# Substitutions in a minibinder against PTS glucose transporter subunit IIA

The site on PTS glucose transporter subunit IIA from Bacillota posed a problem of mixed chemistry. Nonpolar side chains lay among histidines, amides and acids, on a surface assembled from strands, loops and helices. A binder had to cover this surface while compensating for the water it displaced from polar groups.

Variants of a 70-residue minibinder were ranked in turn, each candidate being made from the running best and compared with it. All structures and binding outcomes were computed predictions, and none came from an assay.

Target sequence: MKLLRRKKNSNPSSNIYIVSPCDGEVLPLQESRDPMFRDEILGKGCFVYPKDDYIYAPVNGIVEAVFPTMHAIGIRSQSGLQLLLHFGINTVQLNGLYMKTHVEKGDVITEGMLIAELNVAAIKRAGYDPDVYVIVLESENEIVTVFEREVYHGEALMEIREHTERMQIE

Starting binder sequence: PRKRVEDFSPETQAAVKKLARKIVKVLGDDNDDDDFIDRIVYLALEFAIIDGLPVIKLLIKDAYEAVKAQ

## Isoleucine 23 to glutamine

In the starting design, Ile23 of the binder's first helix rested against target Met36. The glutamine variant showed far poorer predicted binding. It could not be placed reliably on the target, so its contacts were unknown. A polar amide was probably an unsuitable partner for the nonpolar methionine.

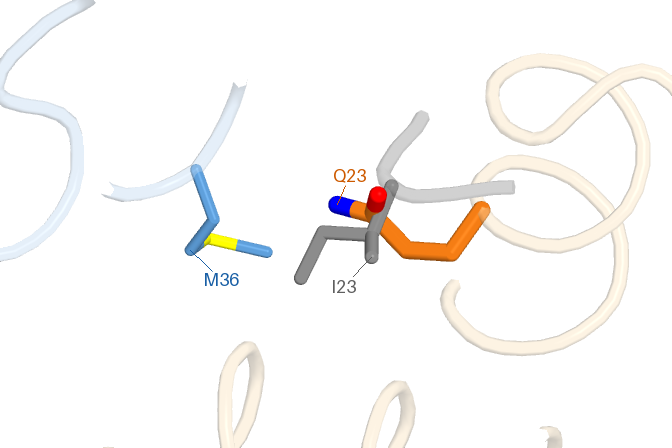
Isoleucine 23 to glutamine beside target Met36, with the old side chain in gray, the new one in orange and the target in blue. Each close-up shows one of several predicted models, with close polar atoms joined by dashes; the text goes by what most predictions agree on, which may be fewer bonds.

## Valine 26 to alanine

Binder Val26, one turn along the same helix, touched target Pro35 and Ile41. Relative to the running best, the alanine candidate was predicted to bind far worse. No dependable bound arrangement emerged. A lone methyl group was presumably too short to cover this nonpolar patch.

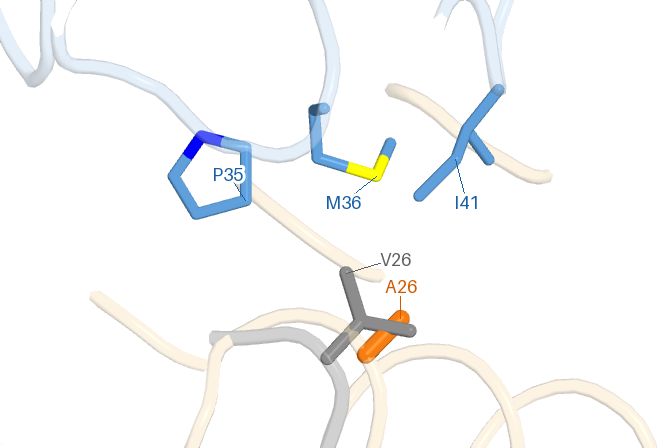
Valine 26 to alanine, with target Pro35, Met36 and Ile41.

## Proline 54 to lysine

Pro54, in a binder loop, only grazed target Gln82. Substitution with lysine seemed neutral for modelled binding. The new positive charge lay near target Arg76, and binder Val55 lost its contact with target Leu137. Neither change carried an evident cost, and the starting design remained the running best.

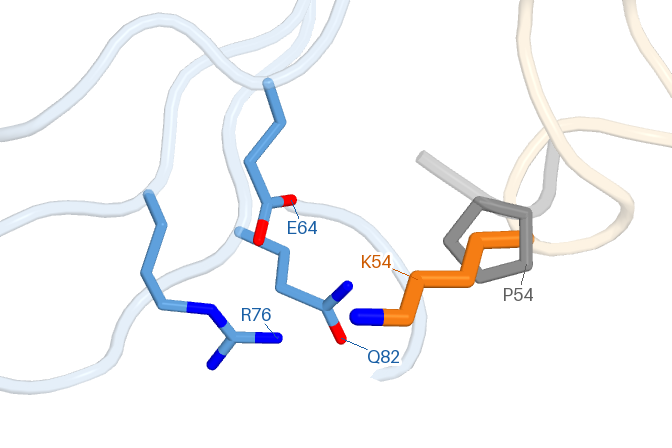
Proline 54 to lysine, with target Glu64, Arg76 and Gln82.

## Glutamate 65 to leucine

Glu65, in the binder's third helix, lay against target Asn90 and Val92, made a backbone hydrogen bond with Gln93 and sat close to the like charge of Asp34. With leucine, predicted affinity rose sharply, and this candidate became the running best.

Leu65 contacted target Asn90 and Gln93, while binder Lys61 gained a hydrogen bond to Asn90. Relief of the repulsion between two acids probably contributed, as may the new bond.

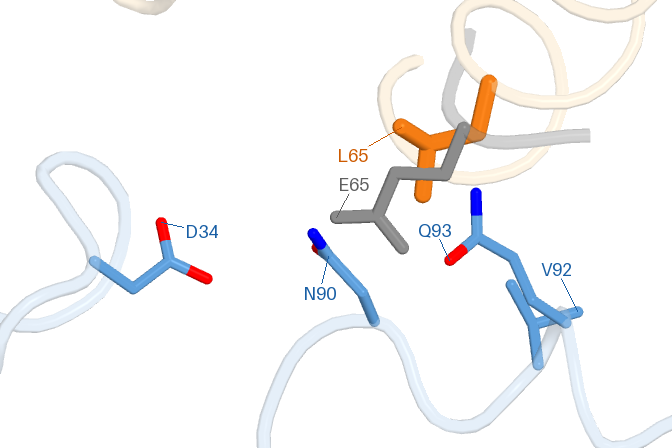
Glutamate 65 to leucine, with target Asp34, Asn90, Val92 and Gln93.

## Valine 55 to lysine

With Leu65 in place, the binder's loop residue Val55 touched target Phe67 and Leu137. Computed binding by the lysine variant trailed that of the running best. Lys55 reached target Ala65 and Phe67 but no longer Leu137. Its charged tip was probably ill suited to these hydrocarbon surroundings.

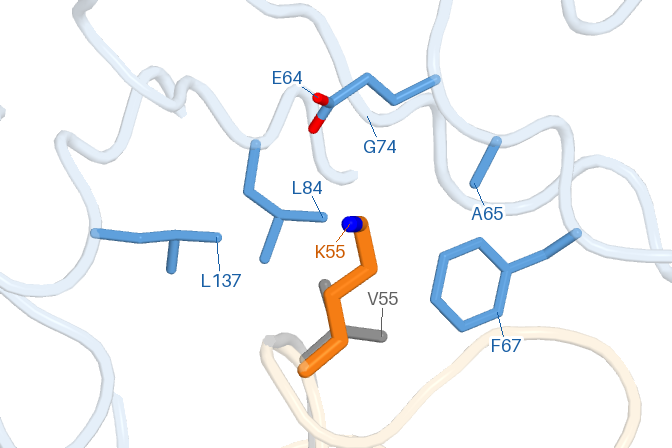
Valine 55 to lysine, with target residues including Ala65, Phe67 and Leu137.

## Lysine 57 to phenylalanine

Binder Lys57, in the third helix, lay along target Ile41 and hydrogen-bonded to its backbone. The phenylalanine variant showed much poorer predicted binding. Its position on the target was uncertain. The ring could not donate the hydrogen bond, and its rigid bulk may have fitted badly where a flexible chain had been.

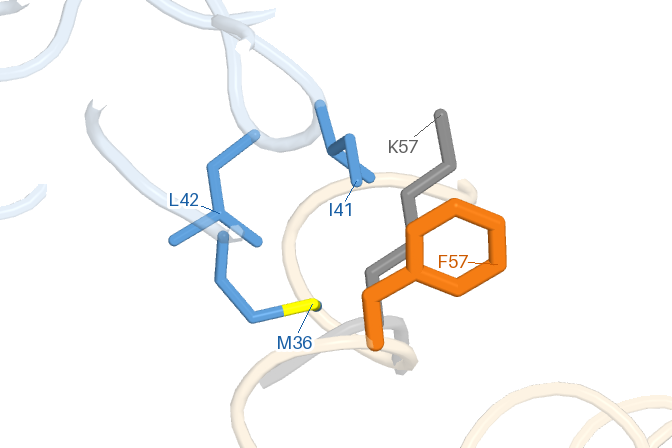
Lysine 57 to phenylalanine, with target Met36, Ile41 and Leu42.

## Valine 26 to lysine

This candidate placed lysine where binder Val26 covered target Pro35 and Ile41. Relative to the running best, it was predicted to bind worse. Lys26 kept the Pro35 contact and formed a salt bridge with target Asp39, but lost Ile41. The ion pair apparently did not repay the loss of nonpolar coverage, the same deficit inferred for alanine.

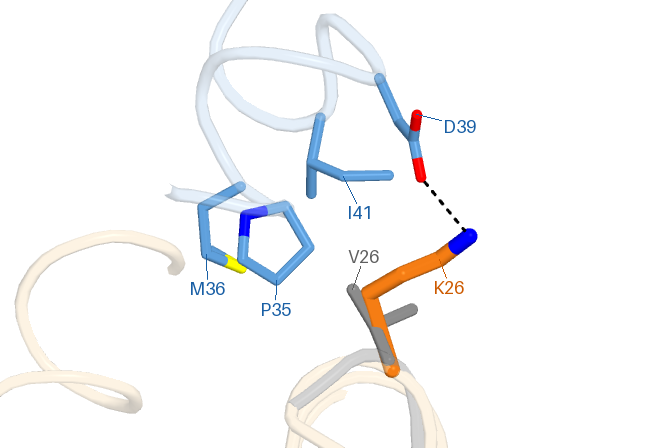
Valine 26 to lysine, with target Pro35, Met36, Asp39 and Ile41.

## Valine 55 to phenylalanine

Binder Val55, in contact with target Phe67 and Leu137, was replaced by phenylalanine. The substitution seemed to help modelled binding and was carried forward with Leu65 in the new running best.

The ring kept both contacts and extended to target Ala65, Gly74 and Leu84, all in strands. Alanine and glycine take up little room, so they probably left a hollow that a ring could fill. Unlike lysine, phenylalanine supplied the extra reach without a charge.

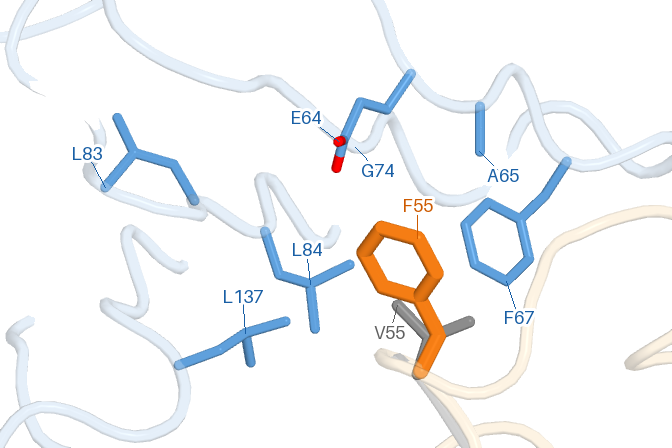
Valine 55 to phenylalanine, with target residues including Ala65, Phe67, Gly74, Leu84 and Leu137.

## Phenylalanine 47 to glutamine

Phe47, in the binder's second helix, had no consistent contact with the target. With glutamine, predicted affinity stayed about level, and the substitution was not retained. Gln47 merely brushed target Pro68, which suggested that the position contributed little to the interface.

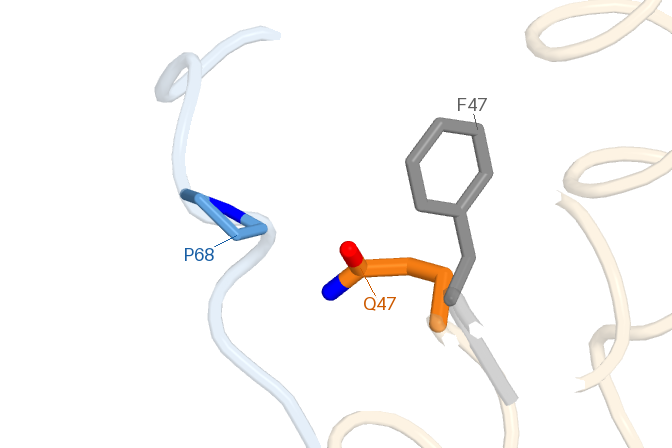
Phenylalanine 47 to glutamine, with target Pro68.

## Isoleucine 50 to valine

Binder Ile50, also in the second helix, made only marginal contact with target Lys105. Computed binding by the valine variant resembled that of the running best, which was kept. Val50 made the same faint contact, so the deleted carbon had probably buried little target surface.

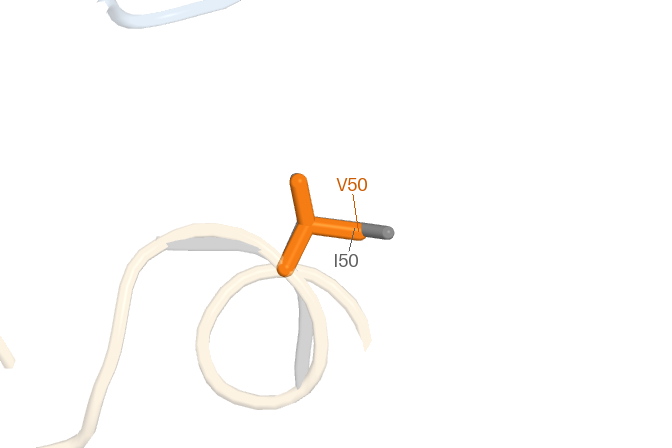
Isoleucine 50 to valine, with no target residue near enough to be drawn.

## Aspartate 62 to threonine

Asp62, in the binder's third helix, hydrogen-bonded to target His71 and rested against Val92. The threonine variant showed poorer predicted binding. Thr62 lost the bond and scarcely reached Val92. Its short, neutral side chain apparently could not replace the carboxylate as a partner for the histidine.

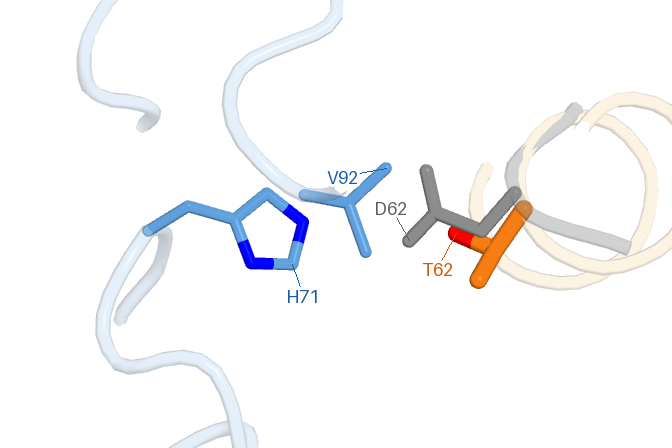
Aspartate 62 to threonine, with target His71 and Val92.

## Leucine 65 to phenylalanine

The binder's Leu65 sat against target Asn90 and Gln93. Relative to the running best, the phenylalanine candidate was expected to bind far worse. Phe65 retained only a glancing contact with Asn90. Absence of negative charge was therefore unlikely to be the only requirement here, and leucine's smaller, branched shape probably fitted better than a flat ring.

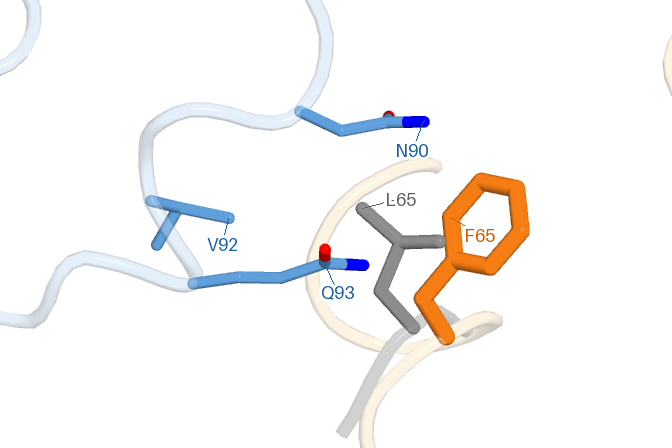
Leucine 65 to phenylalanine, with target Asn90, Val92 and Gln93.

## Lysine 57 to glycine

Glycine removed the side chain through which binder Lys57 touched target Ile41 and bonded to its backbone. The substitution seemed to hurt modelled binding. Gly57 only skimmed target Met36 and Leu42, although binder Ile23 gained contact with Ile41.

As with phenylalanine, loss of the lysine's interactions was a plausible cause. Glycine may also have loosened the helix, but it added no bulk, perhaps explaining its smaller penalty.

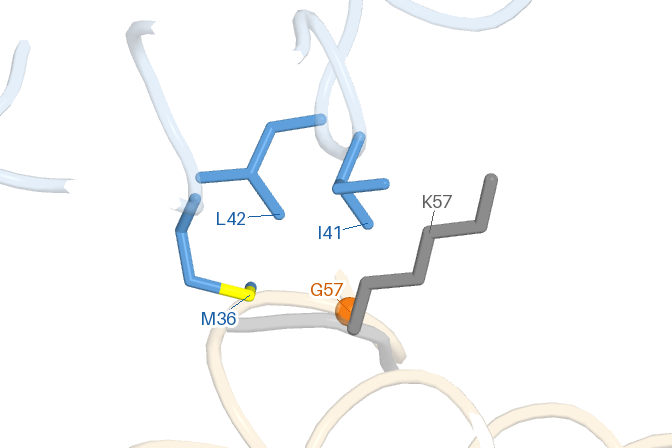
Lysine 57 to glycine, with target Met36, Ile41 and Leu42.

## Leucine 58 to phenylalanine

Binder Leu58, in the third helix, nestled among target Phe67, Leu84 and His86. With phenylalanine, predicted affinity fell steeply.

Phe58 kept those partners and added target His71 and Ala72. Elsewhere, binder Ile50 gained a backbone hydrogen bond with target Lys105 and binder Phe55 reached target Glu64, while binder Leu65 lost target Gln93. The added contacts did not explain the result. The ring may have forced the binder into a less favorable seating.

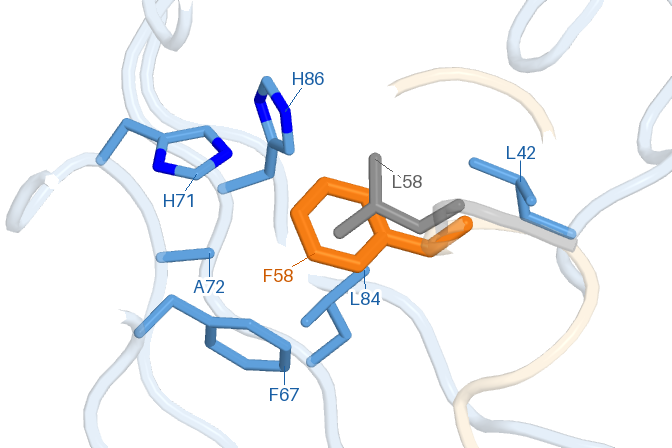
Leucine 58 to phenylalanine, with target Leu42, Phe67, His71, Ala72, Leu84 and His86.

## Leucine 58 to threonine

The same binder leucine, bordered by target Phe67, Leu84 and His86, was changed to threonine. Computed binding by this variant was similar to that of the running best, and leucine was kept. Thr58 touched only Phe67, while binder Lys57 gained contact with target Leu42. The position appeared to tolerate a smaller side chain much more readily than a larger one.

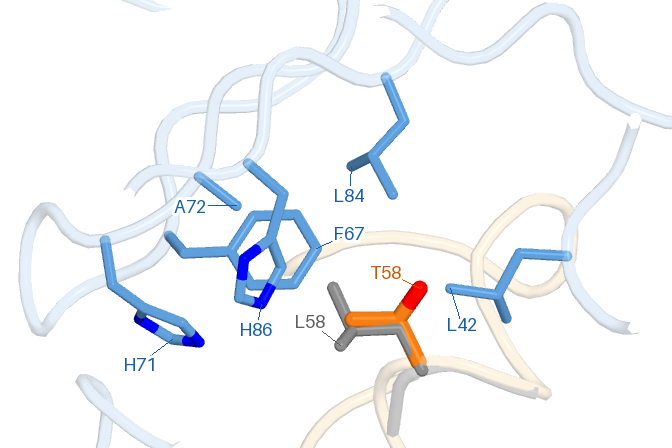
Leucine 58 to threonine, with target Leu42, Phe67, His71, Ala72, Leu84 and His86.

## Aspartate 51 to glutamate

Asp51, in the binder's second helix, leaned on target Phe67. The glutamate variant showed essentially unchanged predicted binding and was not carried forward. Glu51 preserved both the charge and the contact, so the extra methylene probably mattered little.

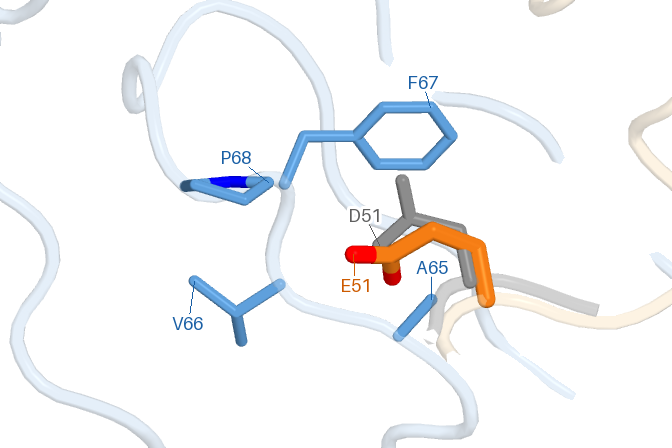
Aspartate 51 to glutamate, with target Ala65, Val66, Phe67 and Pro68.

## Lysine 22 to phenylalanine

Lys22, in the binder's first helix, made no lasting contact with the target. Relative to the running best, the phenylalanine candidate was predicted to bind about equally, and lysine stayed. Phe22 reached target Ile41. Binder Val26 and Lys57 already touched that residue, so further coverage may have offered little.

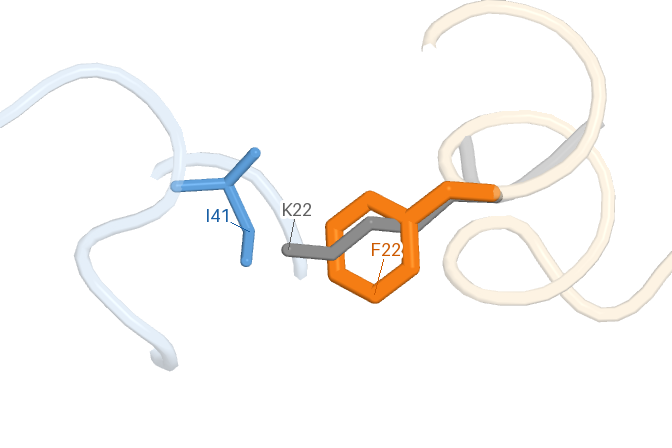
Lysine 22 to phenylalanine, with target Ile41.

## Leucine 59 to proline

Binder Leu59, in the third helix, lay against target Phe67. Substitution with proline seemed to damage modelled binding severely. Pro59 had no persistent target contact, and binder Asp51 also parted from Phe67. Proline lacks the backbone amide hydrogen used in helical bonding, so it may have distorted the helix as well as removing a nonpolar contact.

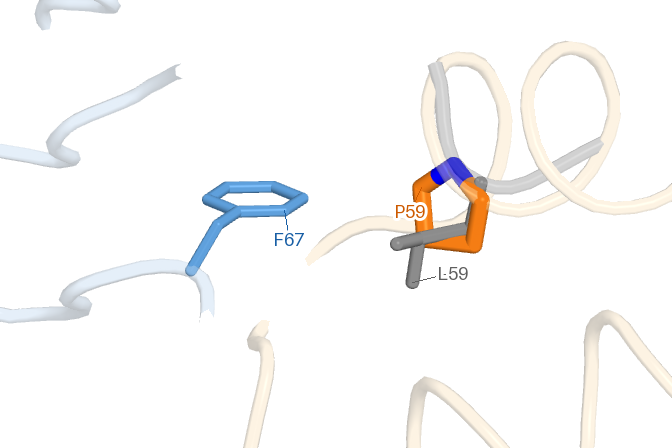
Leucine 59 to proline, with target Phe67.

## Aspartate 62 to tyrosine

Tyrosine replaced binder Asp62, which had hydrogen-bonded to target His71 and touched Val92. Predicted affinity dropped far below that of the running best.

Tyr62 contacted target Phe67, His71 and Val92, with hydrogen bonds to His71 and His86. Binder Ile23 and Leu58 reached target Ile41 and Leu42, respectively, but binder Leu65 lost both target Asn90 and Gln93. The ring may have levered that part of the helix away. Tyrosine and threonine both lacked the carboxylate, so its charge may also have mattered.

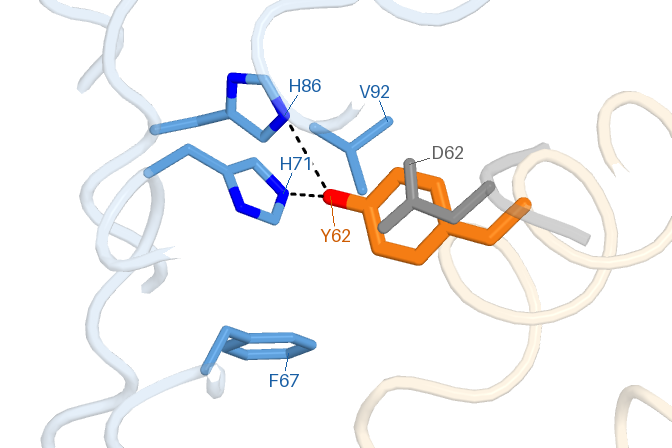
Aspartate 62 to tyrosine, with target Phe67, His71, His86 and Val92.

## The design with leucine 65 and phenylalanine 55

The best design overall combined glutamate 65 to leucine with valine 55 to phenylalanine. It was predicted to bind far better than the starting design, and its interface was modelled with confidence.

Final binder sequence: PRKRVEDFSPETQAAVKKLARKIVKVLGDDNDDDDFIDRIVYLALEFAIIDGLPFIKLLIKDAYLAVKAQ

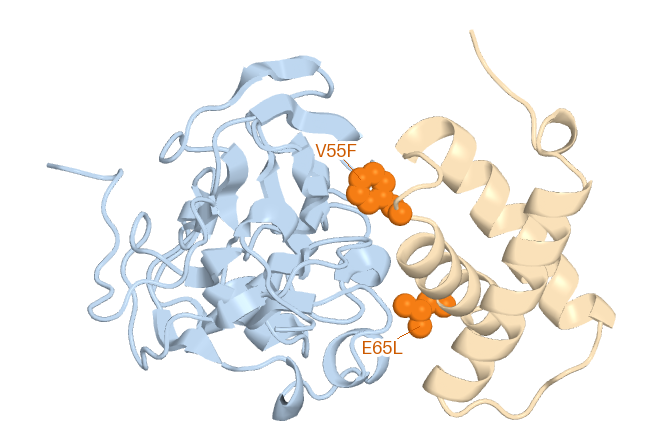
The whole final complex, with the target in pale blue, the binder in pale orange and the substituted side chains Phe55 and Leu65 as orange spheres.

## What the predictions favored

The predictions favored nonpolar coverage of two target patches. Binder Ile23, Val26 and Leu27 covered the patch formed by target Pro35, Met36 and Ile41, where aliphatic side chains outperformed the polar, charged or shortened replacements tried at positions 23 and 26. Around target Phe67, the preferred arrangement was an aromatic ring at binder position 55, a side chain of modest size such as leucine or threonine at 58, and leucine at 59.

The binder's third helix also supplied polar anchors: Lys57 for the backbone of target Ile41, and Asp62 for target His71. Binder Lys61 engaged target Asp34 and Asn90, although it was never varied. At binder position 65, leucine was favored over an acid close to target Asp34.

The predictions argued against aromatic bulk at binder positions 57, 58, 62 and 65, lysine at 26 or 55, and proline at 59. The substitutions tried at 22, 47, 50, 51 and 54 made little difference. Additional contacts alone were a poor guide to predicted binding, which appeared to depend on matching each side chain to the room and polarity of its surroundings.